Researcher: The target is a nuclear transport factor 2 family protein from an unclassified Saccharopolyspora, possibly one domain of it: MTDSAQQQIQDVLNAYARACDTRDFDKLAQLVTDDVEIEREDGVHRGKEAFLRVYHQLLGDPEVWSKHLIVNVDVRVDGDSAEVASYFQAPMDKDGQGTIVFGEYADRFRRIDGRWWLSRKGIRIQRIFRADVLR

The starting binder is a nanobody, numbered sequentially along its chain: DVQLVESGGGVVQPGGSLRLSCVASGYNILEGVHGWYRQAPGKEREKVAHINFIGTTHYADSAKGRFTISRDESKNTVYLQMNSLRPEDTAAYYCRANDYITREPYWGQGTLVTVSS

Predicted structure:
């Protein structure tokens, strides 16, 4: 059970990261519960509509190149819920302005009808590095 | 200590322009989301625009096409260029920073913009 839950949660995290980098907001909507929450520097945003609005404002600029990398994933399952901690980094480039964001996710997942869904995304940015973009 | 100091407010005619500045001290403007908010008499404070660390901007519907948020990293300053000003733009304008790491919100003292004939 834990291996299956761990693999399904990893698959959701990978899909989340790719959806962010490709601005696939329809896919993001398919990964989350209707009552999903996202916690950012300005507080908690509740519900799927608010969740997607945060991502539209954060990722809607097609001039921004990014790769969200989620690693060191620690899954703790308790019945139909899971607490999931991970490290993330996101190199980003806009017009040669390069940055690398490092932080941690403190996420919650719920199992509904045999499938795991992201129910809360907690984002803690810890470092932002400047980078020269050569090409 | 973090301080945000706004300047550039004043009285202008309808159709005029103003440029607001927000100089940050004790805080690097890339460490958070910077925004401009305004509060007209008897109304709630509302967001006008913001700019994030990578330079992505967002505008309220009331500001789109007329206002431009920008920054100058070398001066640790965020700007709001306001064009085609209308009487309904009359408000106190506030600079805000929201730190990505500490999550602390910082507010400036405000600068008054009055648009009247």
């Amino acid at each position: 059970m834990t291996d299956s839950a761990q693999q399904q949660i990893q698959d959701v995290l990978n899909a989340y990261a790719r959806a962010c980098d490709t601005r696939d907001f329809d896919k993001l909507a398919q990964l989350v519960t209707d009552d999903v929450e996202i916690e950012r520097e300005d507080g908690v945003h509740r519900g799927k509509e608010a969740f997607l609005r945060v991502y539209h404002q954060l990722l809607g600029d097609p001039e921004v190149w990014s790769k969200h990398l989620i690693v060191n994933v620690d899954v703790r399952v308790d019945g139909d819920s899971a607490e999931v901690a991970s490290y993330f980094q996101a190199p980003m480039d806009k017009d040669g302005q390069g940055t690398i964001v490092f932080g941690e996710y403190a996420d919650r997942f719920r199992r509904i009808d045999g499938r795991w869904w992201l129910s809360r995304k907690g984002i803690r940015i810890q470092r932002i590095f400047r980078a020269d973009v050569l090409r | 200590d973090v301080q945000l100091v706004e300047s550039g407010g004043g009285v202008v005619q309808p159709g005029g322009s103003l440029r607001l500045s927000c100089v940050a001290s004790g805080y690097n403007i890339l460490e958070g989301v910077h925004g401009w908010y305004r509060q007209a008499p008897g109304k709630e404070r509302e967001k006008v625009a913001h700019i994030n660390f990578i330079g992505t901007t967002h505008y309220a519907d009331s500001a789109k096409g007329r206002f431009t948020i920008s920054r100058d990293e070398s001066k640790n300053t965020v700007y709001l260029q306001m064009n085609s000003l209308r009487p309904e733009d009359t408000a106190a304008y506030y600079c805000r920073a929201n730190d990505y790491i500490t999550r602390e919100p910082y507010w400036g003292q405000g600068t008054l913009v009055t648009v009247s004939s």

Where does it sit?

Modeller: Mostly on the target's strands, over hydrophobic M92, V101, I125 and I128. An acidic stretch, E39, E41 and D42, faces the binder's CDR3, while target Q57, D61 and K94 face CDR2. All structures and binding changes here are computational predictions, not observations.

Researcher: Take F53->V with I54->A in CDR2. F53 rests on target M92, T99, V101 and I128, and I54 on V64, M92, K94 and T99.

Modeller: The pair is computed to be strongly unfavorable, and no reliable pose emerges. Shrinking both side chains probably leaves the hydrophobic patch uncovered, though their shares cannot be separated.

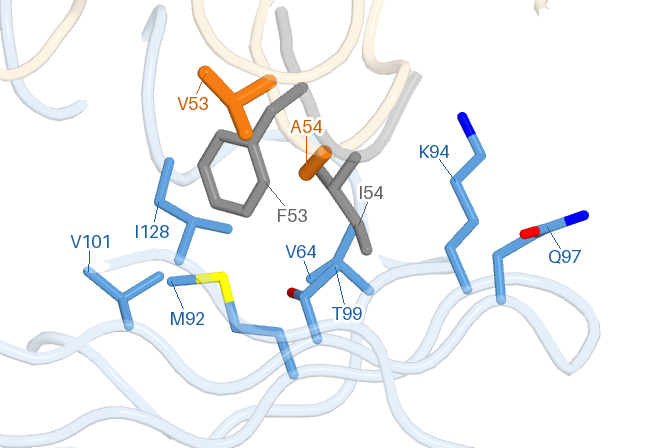
F53->V and I54->A laid onto the earlier pose near target V64, M92 and V101, with old side chains gray, new ones orange and target residues blue. These views use one predicted model apiece and draw its polar contacts as dashes; a bond that most other predictions lack is treated as absent in the text.

Researcher: What about N98->D in CDR3, where the asparagine only grazes target E41 and D42?

Modeller: That is computed to be neutral, so the starting design remains the incumbent, the best so far. The aspartate lies against target D42, but an acid has little to offer another acid.

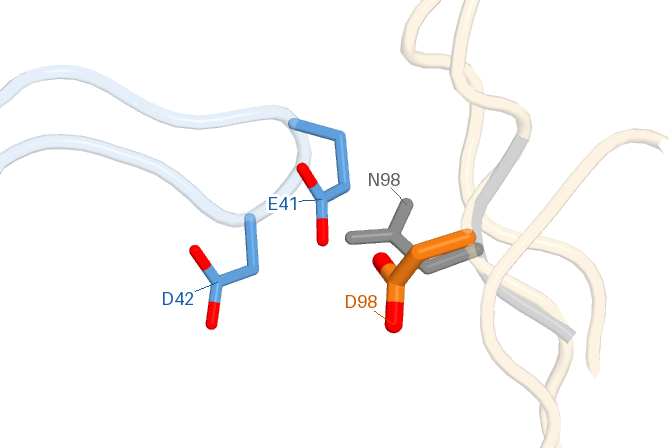
N98->D beside target E41 and D42.

Researcher: Next, L30->A, G55->D and R103->L. L30 leans on target R130, and G55 hydrogen-bonds through its backbone to K94. R103 forms a salt bridge with target E39, touches E41 and hydrogen-bonds to the I123 backbone, close to the like-charged R124.

Modeller: This mutant is computed to be highly unfavorable, with no dependable pose. Contacts in all three loops are disturbed at once, so no single change can be blamed.

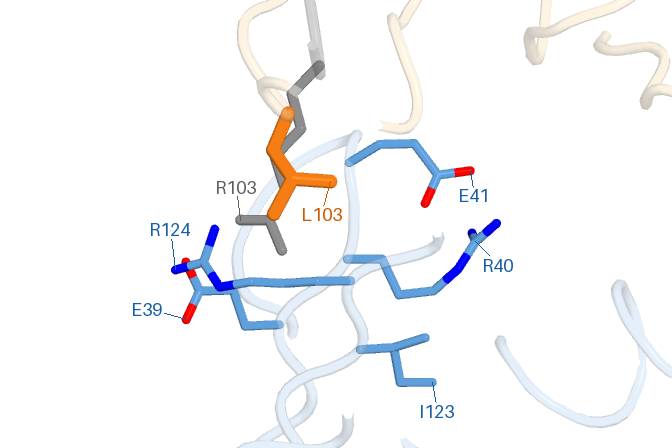
R103->L near target E39, E41, I123 and R124.

Researcher: And N98->I, at that light contact with target E41 and D42?

Modeller: It is computed to be favorable and becomes the incumbent. Isoleucine packs against both acids. Their side chains have carbon stems, which a branched hydrocarbon may cover better than asparagine or aspartate does.

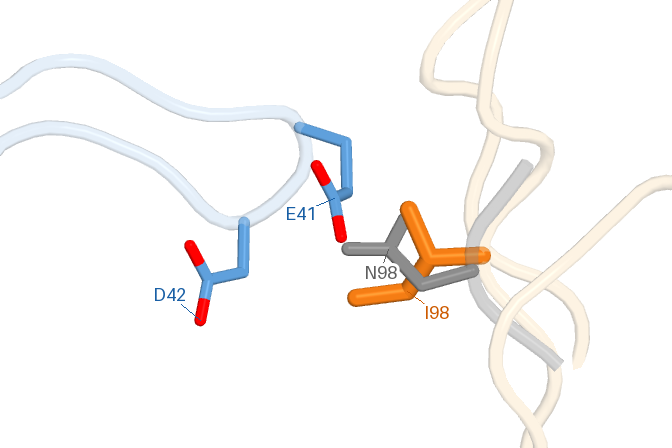
N98->I beside target E41 and D42.

Researcher: How about E31->L with D99->N? E31 in CDR1 has no lasting target contact, and D99 just brushes target E41.

Modeller: Together they are computed to be favorable, and both carry forward. L31 reaches target I128, which F53 gives up, and binder I101 gains target I125. N99 still only brushes E41. New hydrophobic contact may help, as may shedding negative charge near an acidic surface.

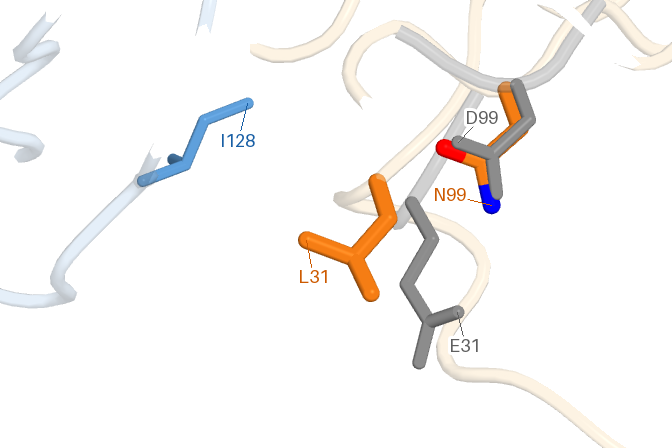
E31->L and D99->N, with target I128.

Researcher: Now H58->N in CDR2. The histidine lies against target Q57.

Modeller: The change is computed to make no real difference, and the incumbent stays. Asparagine keeps that contact, so the ring seems dispensable.

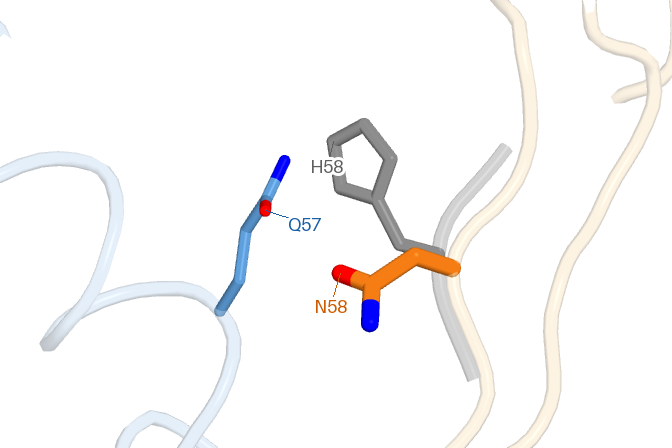
H58->N beside target Q57.

Researcher: Consider N28->T with I98->T. N28 skims target R130, while I98 covers E41 and D42.

Modeller: That is computed to be unfavorable. T28 makes no stable contact, and T98 holds target E41 but loses D42. A smaller, more polar residue at 98 plausibly covers less, although the change at 28 may contribute.

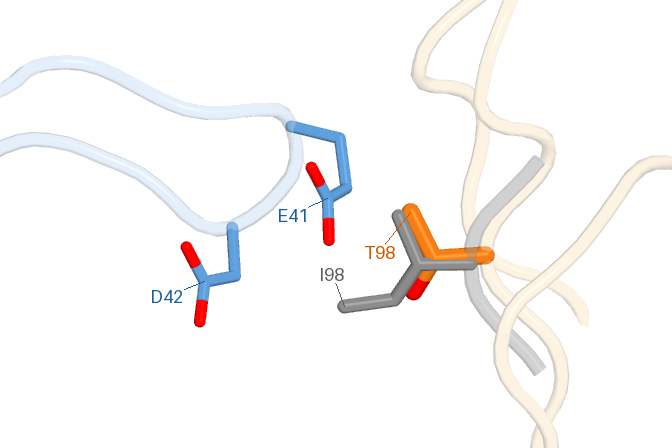
I98->T beside target E41 and D42.

Researcher: What of L30->I with H58->N, which touch target R130 and Q57 respectively?

Modeller: The result is computed to be neutral, and neither is kept. Both contacts survive, and N58 adds a hydrogen bond to the target Q57 backbone without evident benefit.

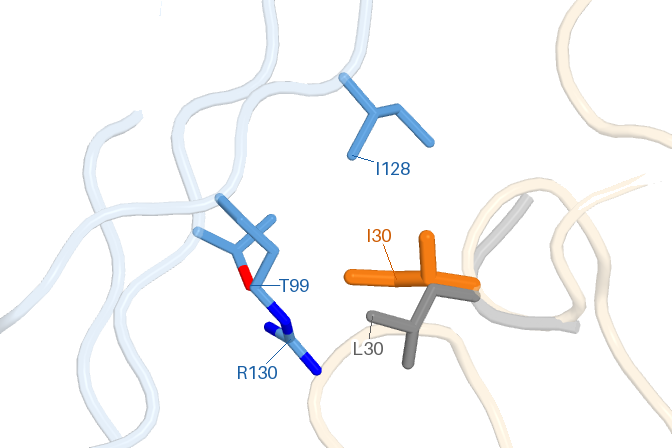
L30->I near target T99, I128 and R130.

Researcher: Then F53->L, T56->Y and I101->L. F53 covers target M92, T99 and V101, T56 hydrogen-bonds to D61, and I101 sits on I125 and Q126.

Modeller: The combination is computed to be very unfavorable, and the pose shifts. L53 trades its patch for target I128, Y56 moves to V64 and K94, and L101 scarcely reaches its strand. Binder L30 and L31 lose their packing too. Less bulk at 53 and more at 56 may unseat the binder.

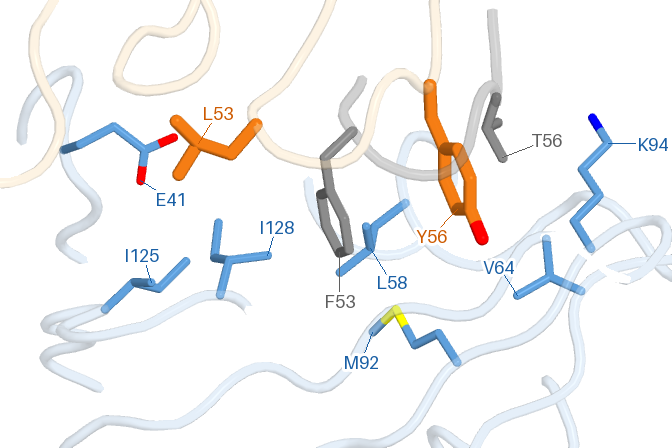
T56->Y and F53->L near target V64, M92, K94 and I128.

Researcher: How does L31->W fare, given that leucine rests on target I128?

Modeller: It is computed to be unfavorable. Tryptophan finds no consistent contact, perhaps being too large for the spot. Binder F53 regains target I128 and H58 hydrogen-bonds to Q57, but that does not compensate.

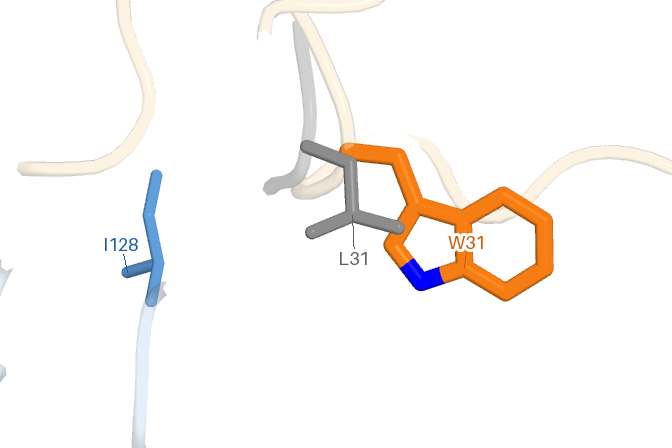
L31->W near target I128.

Researcher: Take F53->Y, I98->L and R103->W. F53 is on the target's M92 patch and I98 on E41 and D42, while R103 links to E39 and the I123 backbone.

Modeller: As a set, they are computed to be unfavorable. Y53 and L98 keep the old contacts, Y53 adding target I128 as binder Y100 loses it. W103 lies along target E39, R40, E41 and R124 without the salt bridge or hydrogen bond, a plausible cost that this mutant cannot isolate.

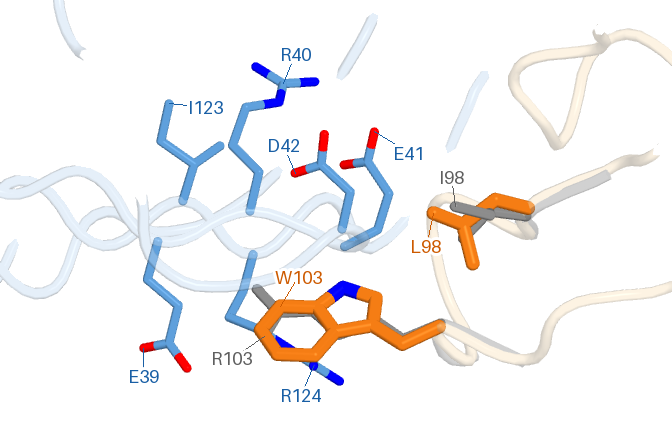
R103->W and I98->L near target E39, E41, D42 and R124.

Researcher: And L30->M with R103->K? L30 meets target R130, and R103 contacts E39, E41, I123 and R124.

Modeller: This pair is computed to be unfavorable. M30 leaves target R130 and only grazes I128. K103 keeps the E39 salt bridge but nothing else, suggesting that charge alone does not reproduce arginine's broad, hydrogen-bonding tip. Either loss could matter.

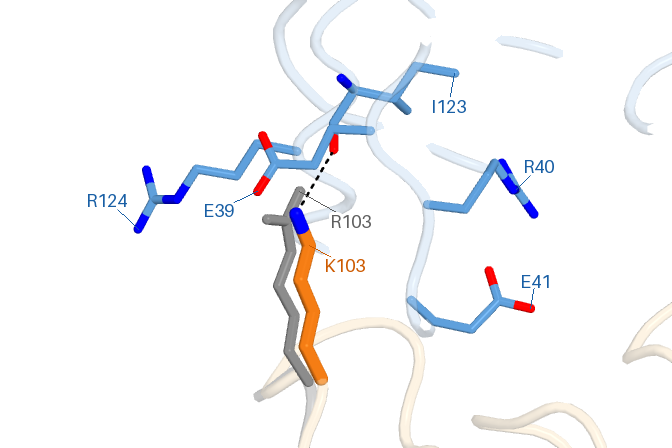
R103->K near target E39, E41 and I123.

Researcher: Next, G32->A, T56->V and H58->N. G32 has no persistent target contact, T56 hydrogen-bonds to target D61, and H58 touches Q57.

Modeller: The trio is computed to be favorable and forms the new incumbent. V56 packs against target D61 and K94, N58 hydrogen-bonds to the Q57 backbone, and A32 stays clear of the target. Binder I54 and G55 release target K94, and L30 loosens from R130. Since H58->N alone is neutral, the gain probably involves valine's packing or alanine's effect on the loop.

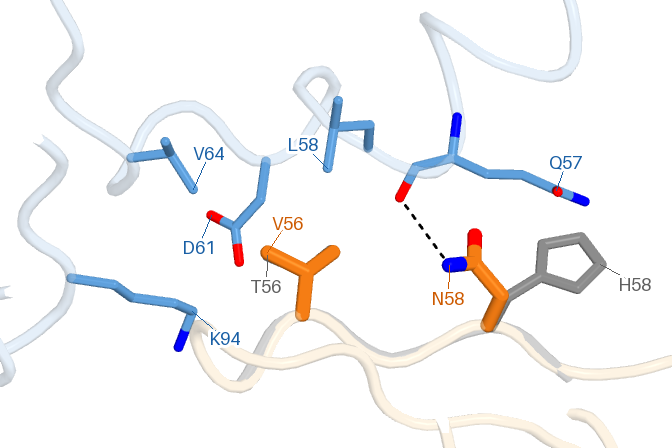
T56->V and H58->N near target Q57, D61 and K94.

Researcher: What about L30->E, L31->Y and I98->N? L30 now brushes target Q97, I128 and R130, L31 rests on I128, and I98 on E41 and D42.

Modeller: That mutant is computed to be markedly unfavorable. E30 forms a salt bridge with target R130 and Y31 keeps I128, but N98 loses D42. Undoing the earlier gain at 98 is probably part of the cost, and the new charge pair does not rescue it.

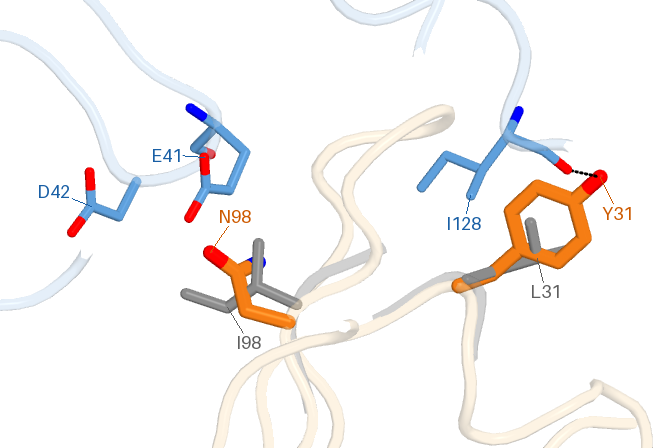
I98->N and L31->Y near target E41, D42 and I128.

Researcher: Now V56->T with R103->H. V56 touches target D61 and K94, and R103 holds E39, E41 and the I123 backbone.

Modeller: Jointly they are computed to be unfavorable. T56 retains only target D61, though binder I54 and G55 recover K94. The shorter, largely uncharged H103 retains only target E41. Both positions lose contacts, so either may be responsible.

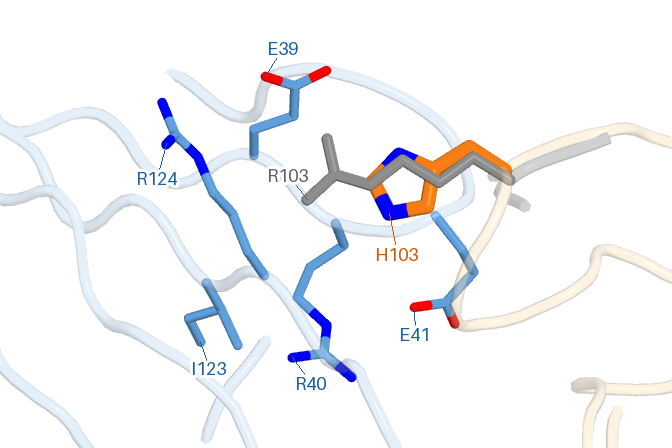
R103->H near target E39, E41 and I123.

Researcher: And L31->F, replacing the leucine on target I128?

Modeller: Phenylalanine is computed to be unfavorable. It still touches target I128, and binder L30 regains R130, so the contacts do not explain this. Taken with tryptophan, it suggests that rings fit here less well than leucine.

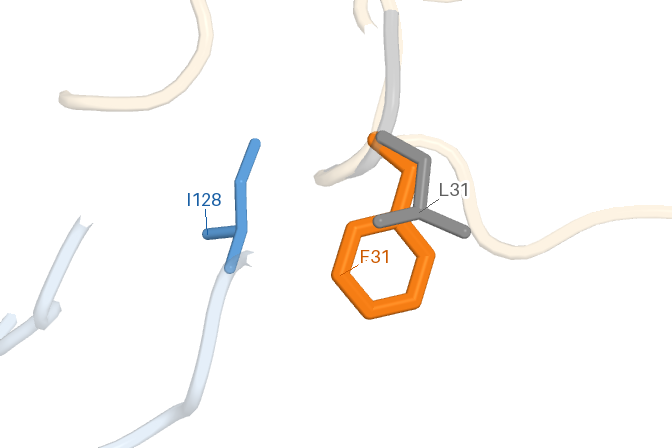
L31->F beside target I128.

Researcher: How about V56->L, where valine meets target D61 and K94?

Modeller: The change is computed to be unfavorable. Leucine keeps target D61 but swaps K94 for L58, and binder N58 loses its hydrogen bond to the Q57 backbone. The longer side chain may nudge its neighbors out of place.

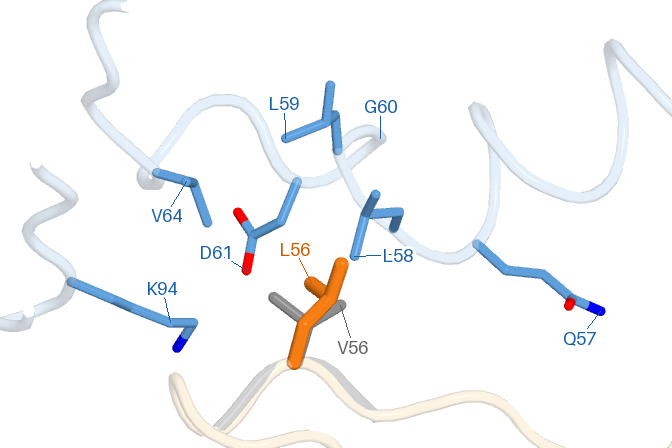
V56->L among target Q57, L58, D61 and K94.

Researcher: Consider G55->P, I101->L and R103->Q. G55 hardly reaches target K94, I101 sits on I125 and Q126, and R103 holds E39, E41 and the I123 backbone.

Modeller: Overall this is computed to be neutral, so the incumbent stays. P55 packs on target K94 and hydrogen-bonds to it through the backbone, while V56 lets it go. L101 preserves the old contacts, and Q103 keeps only target E41. Gains at 55 may offset losses at 103, or arginine may matter less than its contacts suggest.

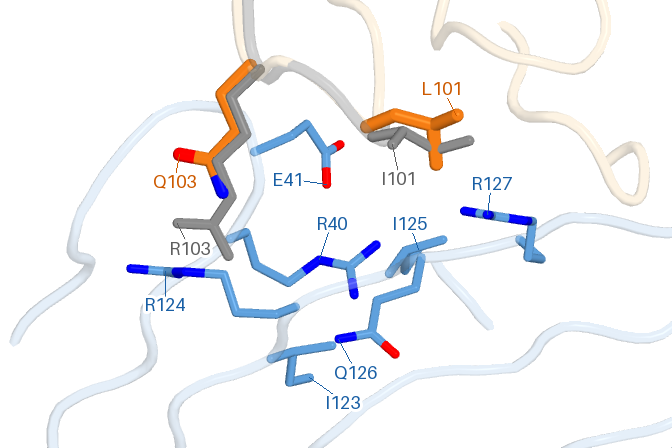
R103->Q and I101->L near target E41, I123, I125 and Q126.

Researcher: Which design comes out best overall?

Modeller: The one carrying E31->L, G32->A, T56->V, H58->N, N98->I and D99->N. It is computed to be far more favorable than the start, with a confidently predicted interface: DVQLVESGGGVVQPGGSLRLSCVASGYNILLAVHGWYRQAPGKEREKVAHINFIGVTNYADSAKGRFTISRDESKNTVYLQMNSLRPEDTAAYYCRAINYITREPYWGQGTLVTVSS

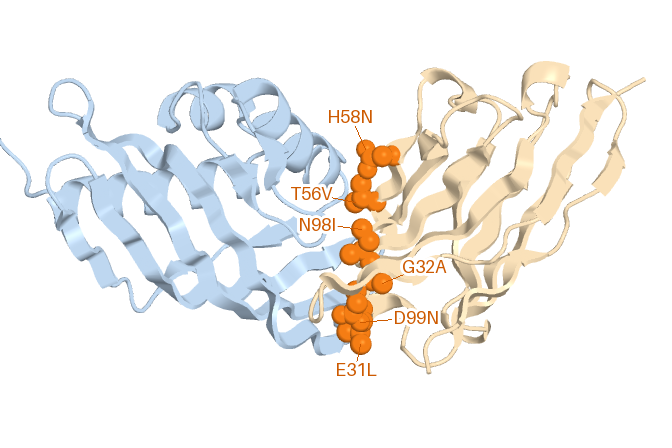
The final complex, with the target pale blue, the binder pale orange and side chains differing from the start as orange spheres.

Researcher: So what does this target want from a binder?

Modeller: The predictions favor closely fitted hydrophobic side chains. Binder F53 and I54 cover target M92, V101 and V64, while Y100 and I101 cover I125, I128 and Q126. They favor leucine at 31 against target I128, compact valine at 56 against D61 and K94, and isoleucine at 98, even though it faces the acids E41 and D42.

Among polar contacts, binder R103 ties target E39 to the I123 backbone. Mutants replacing it are predicted to fare worse, except the one with glutamine, but all carry other changes. Binder 58 accepts histidine or asparagine against target Q57.

The predictions argue against shrinking 53 and 54 together, aromatic rings at 31, longer side chains at 56 and small polar residues at 98. Nor does an added salt bridge or hydrogen bond guarantee a predicted gain.